Scientist: The target is a DUF6961 family protein from Blastomonas, possibly just one domain of it.

Target sequence: MTDEQHLWACVLAVEKRYGAGAPLHVADRIGTLAHEGDANGVAMWQAIAVRLDRLRRGDAPSNDAIKETVFN

Starting nanobody: EVKLVESGGGLVQPGGSLRLSCAASGSISLFWRVGWYRQTPGKQRDLVADISFSGRTNYGDSVKGRFTISRDNTKNTVYLQMNSLKPEDTAVYYCYGRDVVDNEYWGQGTQVTVSS

Here is the predicted structure of the unmutated complex.
Amino acid sequence: MTDEQHLWACVLAVEKRYGAGAPLHVADRIGTLAHEGDANGVAMWQAIAVRLDRLRRGDAPSNDAIKETVFN
Amino acid sequence: EVKLVESGGGLVQPGGSLRLSCAASGSISLFWRVGWYRQTPGKQRDLVADISFSGRTNYGDSVKGRFTISRDNTKNTVYLQMNSLKPEDTAVYYCYGRDVVDNEYWGQGTQVTVSS
Repeated sequence: MTDEQHLWACVLAVEKRYGAGAPLHVADRIGTLAHEGDANGVAMWQAIAVRLDRLRRGDAPSNDAIKETVFN
Repeated sequence: EVKLVESGGGLVQPGGSLRLSCAASGSISLFWRVGWYRQTPGKQRDLVADISFSGRTNYGDSVKGRFTISRDNTKNTVYLQMNSLKPEDTAVYYCYGRDVVDNEYWGQGTQVTVSS
């Protein structure tokens, strides 16, 4: 699994769990980690945030390809 | 539910080495962070090291340069290589993970004792 495939698997899991609330969840994680000074955590969740925005605009890789990668 | 199980703890002389392993009972592909905390009696758990899926690492100040964390996502396993061990490293070491949907996972702990 590439880093890109892994990030998309995370995005799909967040979207599935939180639905319309997914952007707020990601923003809350980023804010909390930034307040804690956790720069590596912020970078990871910012990468999730960018891809979540693409997913919600319909500009993302197919779900089947991402699901197959996550389960392997 | 994923369970984390530590192994590799034990008694070692100062200057020695140990390698801890943390095996997950299921996929850790959704863990954005996984790593190790340690606890001495009467104190809170302290970060030893963590690693992201992409391989970015954090280390506690007292272990930088001596400990190395790694993960093997294909084996659902996280490793902690501990070199140049000191008596101050004596603690219970816990495997820890956090997934992207706010679940936290803790192992049962493994004792590491550094003594002459």

Colleague: Every structure and every effect on binding discussed here is computed, not measured.

Scientist: Numbering each chain sequentially, the first step changes the nanobody by Ser52→Lys/Val100→Phe. Ser52 in CDR2 has no stable contact. Val100 in CDR3 rests on the target's Cys10, Val14 and Trp45, and its backbone hydrogen-bonds to His25. What happens?

Colleague: Computed binding goes up, making this the incumbent. Lys52 lies against target Leu33 and forms salt bridges with Glu36 and Asp38, while Phe100 meets His6, Cys10, Met44, Trp45 and Ile48. The pose shifts: binder Leu30 trades target Ala9, Cys10 and Ala13 for Phe71, binder Phe53 reaches Met44, and binder Ser54 hydrogen-bonds to Asp38. Charge pairing and nonpolar burial could both contribute.

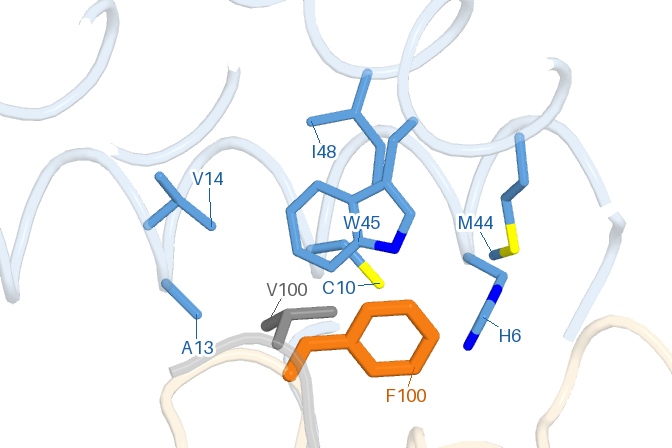
Val100→Phe near target His6, Cys10, Met44 and Trp45, with the old side chain gray, the new one orange and target residues blue. These views use one predicted model apiece and draw its polar contacts as dashes; the text follows the consensus of the predictions, so the two can differ.

Scientist: Next comes Lys52→Pro/Phe53→Ile. The lysine holds those salt bridges, and its CDR2 neighbor Phe53 touches target His6 and Met44.

Colleague: The modelled interface deteriorates sharply, leaving no reliable placement for the nanobody. Proline removes the charge and constrains the backbone, while isoleucine lacks the ring. Either might be responsible.

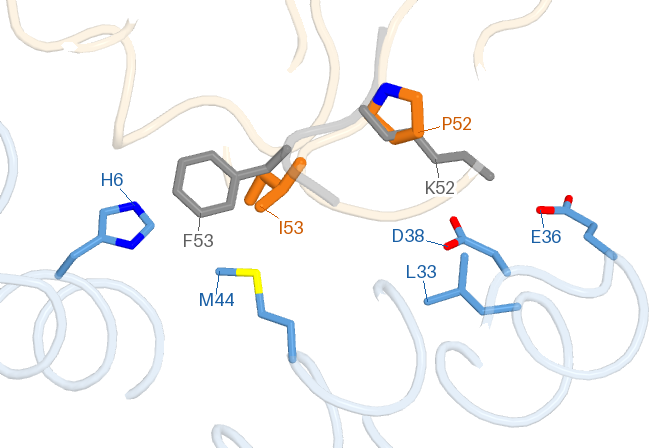
Lys52→Pro/Phe53→Ile overlaid on the earlier pose, with target His6, Leu33, Glu36, Asp38 and Met44.

Scientist: What about Leu30→Ile/Trp32→Phe in CDR1? Leu30 touches target Phe71, and Trp32 lies against Leu33 and Trp45.

Colleague: That is expected to reduce affinity greatly, and the binding position becomes uncertain. The smaller ring may cover the target's nonpolar surface less well, though this pair alone can't establish that.

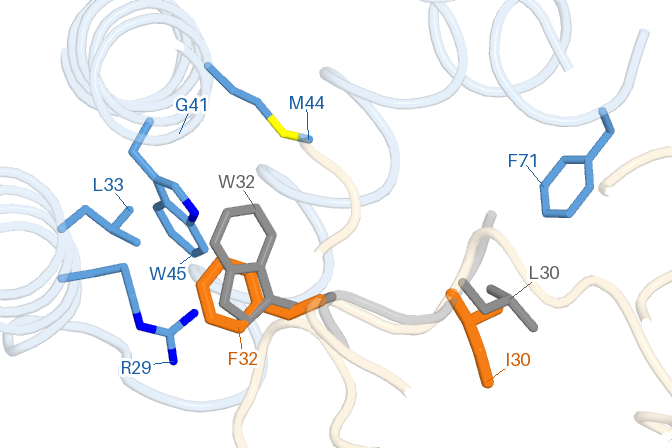
Leu30→Ile/Trp32→Phe beside target Leu33, Trp45 and Phe71.

Scientist: Take Ser29→Asn/Lys52→Glu. Ser29 in CDR1 hydrogen-bonds through its backbone to target His6, and Lys52 pairs with Glu36 and Asp38.

Colleague: Computed binding drops steeply, and no convincing complex emerges. Glutamate would face acidic target residues, so repulsion is a plausible cause, but the asparagine could matter too.

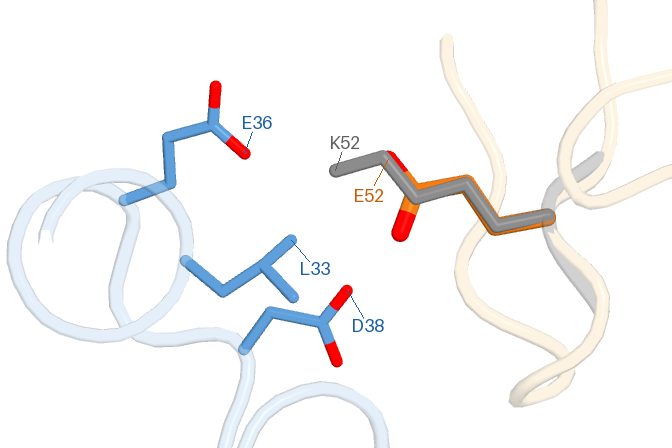
Lys52→Glu superimposed on the earlier pose, near target Leu33, Glu36 and Asp38.

Scientist: And Ser29→Val/Lys52→Arg, at the same sites facing target His6 and the acidic patch?

Colleague: The modelled interface deteriorates. Arg52 keeps the salt bridges to Glu36 and Asp38 but loses the Leu33 contact, and Val29 no longer bonds to His6. Preserving the positive charge is apparently not enough to offset those losses.

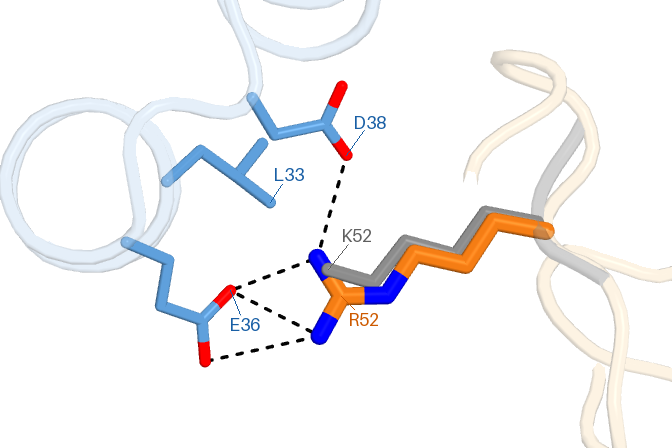
Lys52→Arg with target Leu33, Glu36 and Asp38.

Scientist: Now Arg56→Phe/Arg98→Glu. Arg56 in CDR2 hydrogen-bonds to the backbone of target Glu36 and Gly37 and leans on Asp38. Arg98 in CDR3 has no lasting contact.

Colleague: This is expected to enhance affinity, and it becomes the incumbent. Phe56 lies across Glu36, Gly37 and Asp38, and Glu98 forms a salt bridge with target Arg29, although binder Lys52 lets go of Asp38. A flat ring may suit the exposed backbone around a glycine, and the charge reversal complements Arg29. Their shares can't be separated.

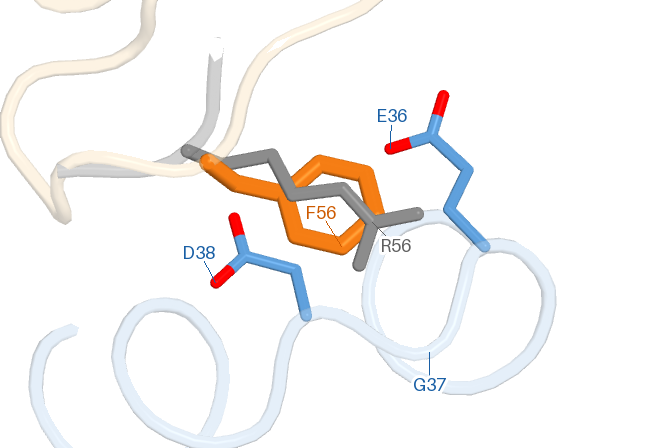
Arg56→Phe alongside target Glu36, Gly37 and Asp38.

Scientist: How does Phe56→Gly/Phe100→Leu fare? The first ring covers that Gly37 loop, and the second contacts target His6, Cys10, Met44, Trp45 and Ile48.

Colleague: Computed binding goes far down, with no dependable pose. Glycine removes the cover over the loop and adds flexibility, which seems a likely cost. The leucine's effect is unresolved.

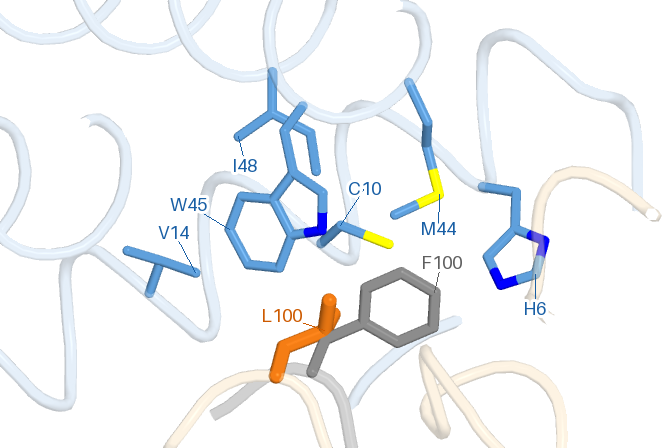
Phe100→Leu among target His6, Cys10, Met44, Trp45 and Ile48.

Scientist: Then there is Leu30→Ile/Asn103→Ser. Leu30 still meets target Phe71, and Asn103 in CDR3 only grazes Arg17.

Colleague: Predicted affinity is essentially unchanged, so the incumbent stays. Neither new residue holds a contact, suggesting that the old ones contribute little. That also makes Trp32→Phe the likelier culprit in its earlier pairing with Leu30→Ile.

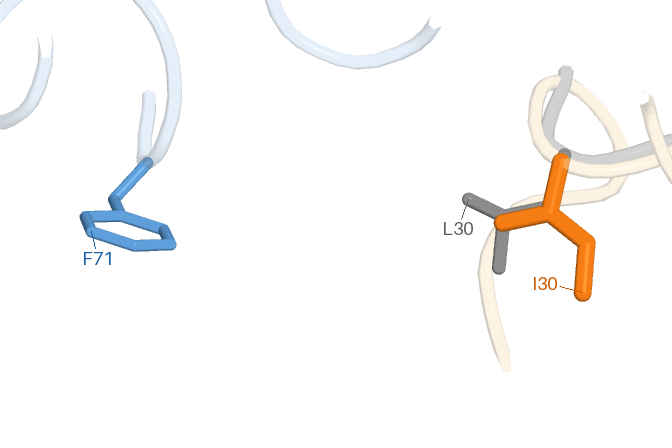
Leu30→Ile near target Phe71.

Scientist: Consider Leu30→Ala/Phe56→Tyr, again at the Phe71 contact and over the target's Gly37 loop.

Colleague: The modelled interface deteriorates badly. Yet Ala30 still touches Phe71, and Tyr56 rests on Gly37 and Asp38 while hydrogen-bonding to the Glu36 backbone. The contacts don't explain the loss.

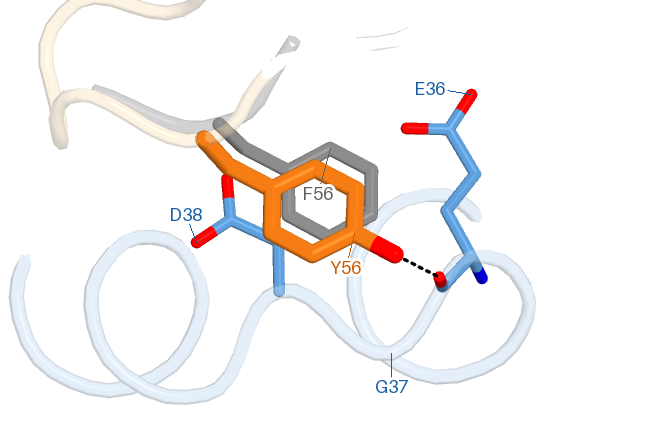
Phe56→Tyr with target Glu36, Gly37 and Asp38.

Scientist: What of Leu30→Phe/Phe100→Asp? Leu30 has only target Phe71, whereas Phe100 sits among His6, Cys10, Met44, Trp45 and Ile48.

Colleague: Computed binding goes up, and both changes pass into the incumbent. Phe30 settles on target Met1, His6, Ala9 and Cys10. Asp100 touches Trp45, and its backbone bonds to His25. Binder Trp32 moves from Trp45 toward target Arg29 and Thr32. There are apparent costs: binder Glu98 loses its salt bridge, and binder Asp50 approaches the similarly charged Glu36. My inference is that CDR1 takes over the aromatic coverage of His6 and Cys10, freeing CDR3 to regain its backbone bond.

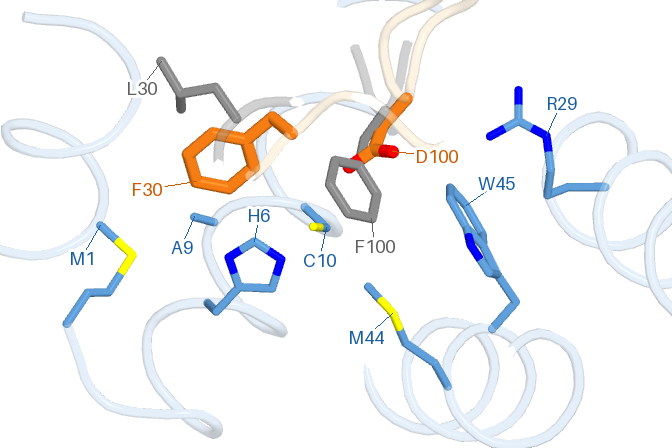
Leu30→Phe/Phe100→Asp with target Met1, His6, Ala9, Cys10, Arg29 and Trp45.

Scientist: From there, try Phe30→Ile/Trp32→Phe. Phe30 covers the target's N-terminal patch, and Trp32 contacts Arg29, Thr32 and Leu33.

Colleague: That pair is expected to reduce affinity. Ile30 makes no steady contact, and Phe32 keeps Arg29 and Leu33 while swapping Thr32 for Trp45. Binder Glu98 regains its salt bridge, but binder Asn58 loses a hydrogen bond to target Glu36. Uncovering the N-terminal patch probably accounts for part of the decline.

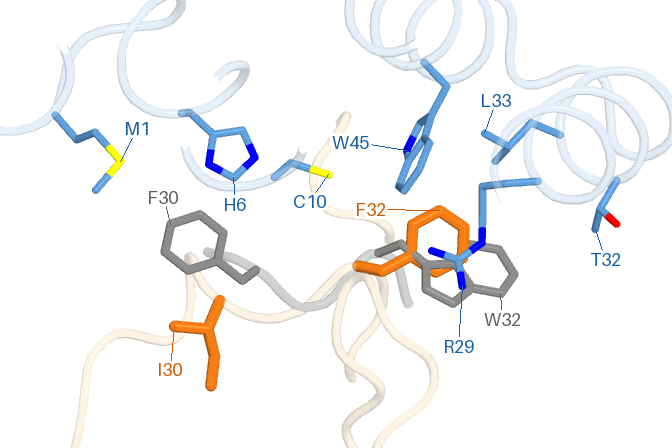
Phe30→Ile/Trp32→Phe beside target Met1, His6, Cys10, Arg29, Thr32, Leu33 and Trp45.

Scientist: Next is Ser29→Asn/Ser54→Arg. Ser29 has its backbone bond to target His6, while Ser54 in CDR2 hydrogen-bonds to Asp38 and nestles against Asn40.

Colleague: Computed binding falls a long way, and the nanobody's placement is unclear. Arginine might be too bulky here despite the nearby acid. However, Asn29 also appeared in an earlier steep decline, so either change could be responsible.

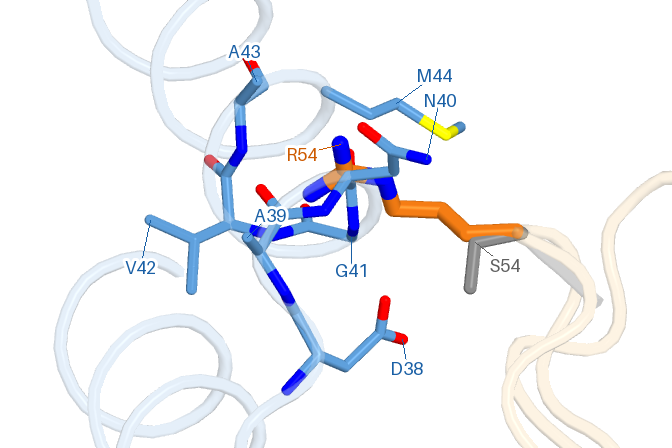
Ser54→Arg laid onto the earlier pose, beside target residues Asp38 through Met44.

Scientist: And Ser54→Gly/Asn103→Met? Ser54 engages target Asp38 and Asn40, and Asn103 just brushes Arg17.

Colleague: Here the modelled interface deteriorates severely, with no trustworthy pose. Glycine lacks the hydroxyl that can bond to Asp38. Since position 103 tolerated serine earlier, I suspect the glycine more, without clearing methionine.

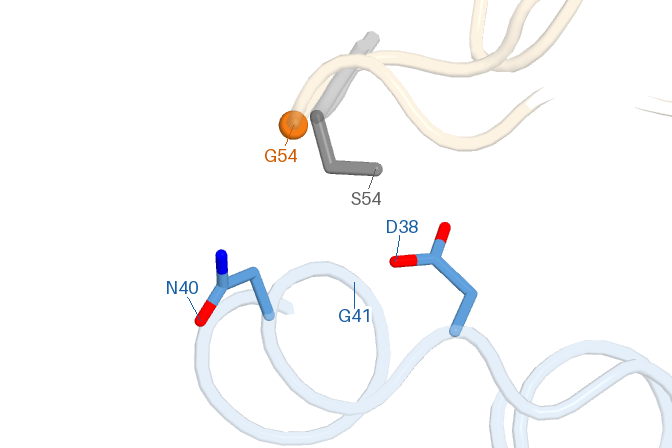
Ser54→Gly overlaid on the earlier pose, with target Asp38, Asn40 and Gly41.

Scientist: How about Ser54→Glu/Val101→Ala? Ser54 faces target Asp38. Val101 in CDR3 fits against Ala13, Val14, Arg17 and Tyr18, with a backbone hydrogen bond to Tyr18.

Colleague: A large reduction in affinity is expected, and no clear binding mode remains. Glutamate could repel Asp38, and alanine would fill less of the groove along the target's helix.

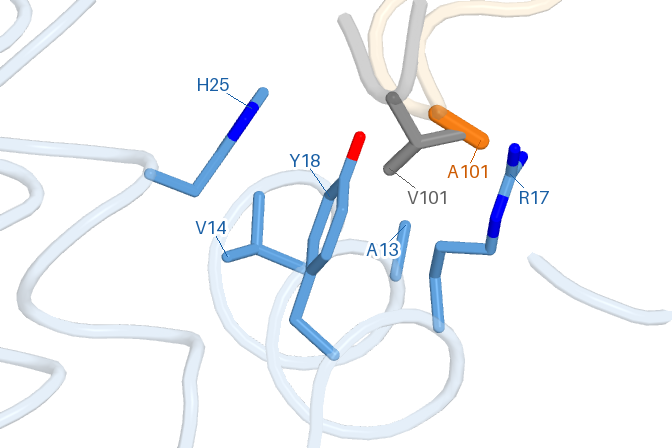
Val101→Ala superimposed on the earlier pose, near target Ala13, Val14, Arg17 and Tyr18.

Scientist: Take Phe30→Met/Phe56→Asn, replacing the rings on the target's N-terminal patch and Gly37 loop.

Colleague: Computed binding goes down heavily. Met30 finds no stable partner, Asn56 retains only Asp38, and binder Lys52 slips off target Leu33. Both sites probably benefit from a broad, flat side chain.

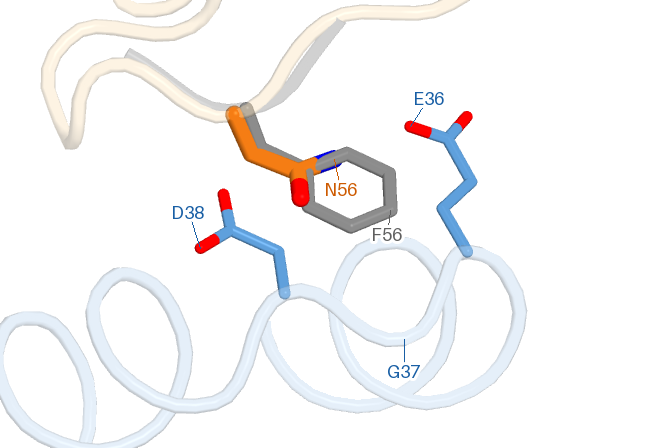
Phe56→Asn next to target Glu36, Gly37 and Asp38.

Scientist: What does Asp100→Pro/Asn103→Gly do? Asp100 touches target Trp45 and has the backbone bond to His25, while Asn103 skims Arg17.

Colleague: It makes the modelled interface deteriorate greatly. Pro100 keeps those contacts and adds Cys10, and Gly103 holds none. Meanwhile, binder Phe30 loses target Met1, Ala9 and Cys10. A reshaped CDR3 may be displacing that ring.

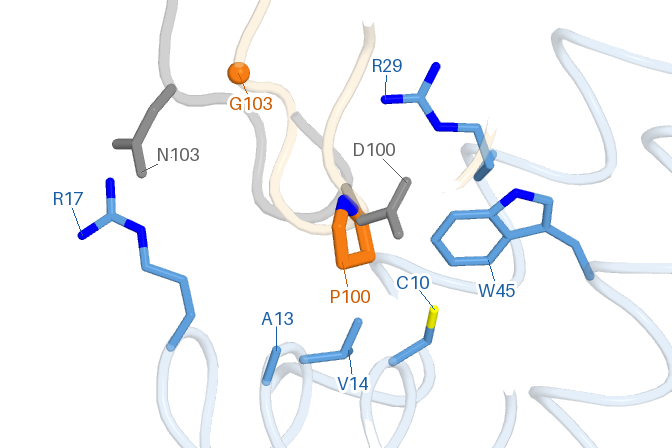
Asp100→Pro/Asn103→Gly with target Cys10, Arg17, Arg29 and Trp45.

Scientist: Now Phe30→Ile/Lys52→Arg. Phe30 contacts target Met1, His6, Ala9 and Cys10, and Lys52 has Leu33 and a salt bridge to Glu36.

Colleague: This is expected to reduce affinity substantially. Ile30 disengages, and Arg52 keeps Glu36 but not Leu33. Binder Trp32 also loses target Thr32, and binder Asn58 loses Glu36. Arginine has missed Leu33 in both its appearances, suggesting that lysine's shape matters alongside its charge.

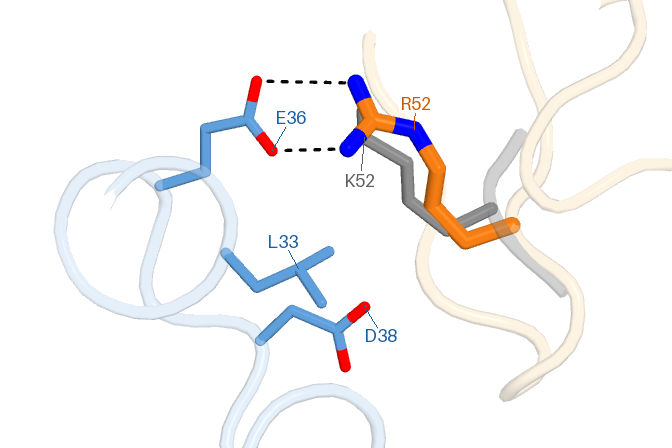
Lys52→Arg near target Leu33, Glu36 and Asp38.

Scientist: Consider Asp100→Asn/Asp102→Ser. Asp100 contacts target His25 and Trp45. Asp102, also in CDR3, hydrogen-bonds to Tyr18 and forms a salt bridge with Arg29.

Colleague: Computed binding holds about level, and the incumbent remains. Asn100 keeps its predecessor's contacts and adds a backbone bond to Arg29, while Ser102 hydrogen-bonds to Tyr18 and Arg29. Binder Glu98 resumes its salt bridge with Arg29, which may compensate for the charges removed.

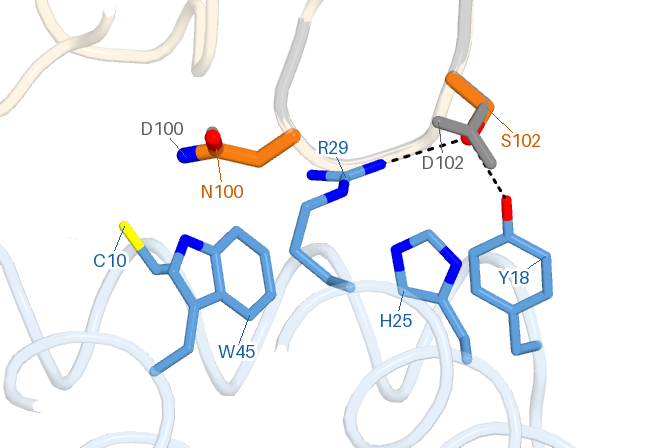
Asp100→Asn/Asp102→Ser with target Tyr18, His25, Arg29 and Trp45.

Scientist: And Trp32→Glu/Asp99→Leu? Trp32 lies on target Arg29, Thr32 and Leu33, while Asp99 in CDR3 makes only glancing contact with Arg29.

Colleague: The modelled interface deteriorates drastically, and the pose can't be pinned down. Glutamate might pair with Arg29, but it can't supply tryptophan's broad surface. Leucine also removes a negative charge near that arginine.

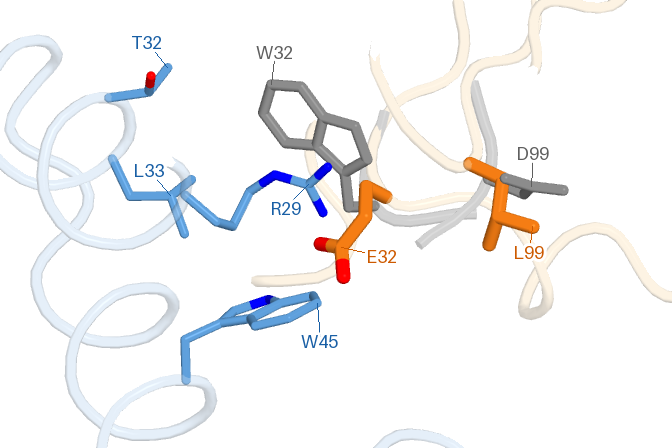
Trp32→Glu/Asp99→Leu laid onto the earlier pose, with target Arg29, Thr32, Leu33 and Trp45.

Scientist: Which design comes out best overall?

Colleague: The incumbent, carrying Leu30→Phe/Ser52→Lys/Arg56→Phe/Arg98→Glu/Val100→Asp relative to the start. Its computed binding is far stronger than the starting nanobody's, and its interface is predicted with confidence.

Final sequence: EVKLVESGGGLVQPGGSLRLSCAASGSISFFWRVGWYRQTPGKQRDLVADIKFSGFTNYGDSVKGRFTISRDNTKNTVYLQMNSLKPEDTAVYYCYGEDDVDNEYWGQGTQVTVSS

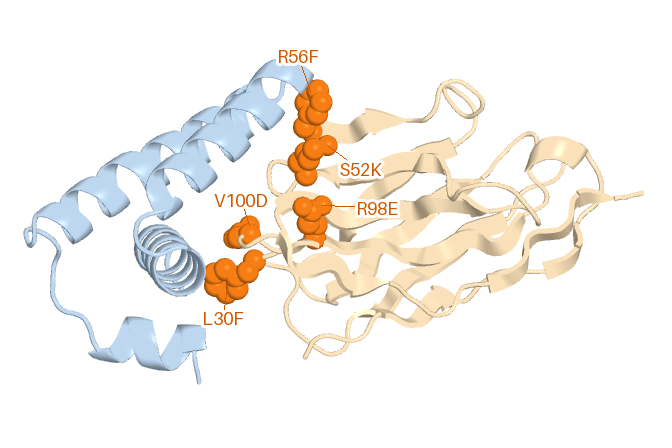
The whole final complex, with the target pale blue, the binder pale orange and side chains that differ from the start as orange spheres.

Scientist: So what does this target want from a binder?

Colleague: In CDR1, the predictions favor aromatic coverage: Phe30 on the target's Met1, His6, Ala9 and Cys10, and Trp32 on its Arg29, Thr32 and Leu33, with Ser29 keeping a backbone bond to His6.

In CDR2, they favor Lys52 spanning target Leu33 and Glu36, Phe53 against His6 and Met44, a small hydrogen-bonding Ser54 at Asp38, and Phe56 over the Gly37 loop. Binder Asn58 adds a hydrogen bond to Glu36.

In CDR3, they favor nonpolar Val101 along target Ala13, Val14, Arg17 and Tyr18, with acidic or neutral polar residues around Arg29. Once Phe30 is present, aspartate or asparagine can serve at 100 and aspartate or serine at 102, the neutral pair coming with a salt bridge from Glu98.

The predictions argue against giving up the rings at 30, 32 and 56, putting acids opposite target Glu36 and Asp38, replacing either serine at 29 or 54, or using proline at 52 or 100. Even conservative changes such as Lys52→Arg and Phe56→Tyr call for caution. Because every step changes a pair of residues, each single-position preference remains an inference.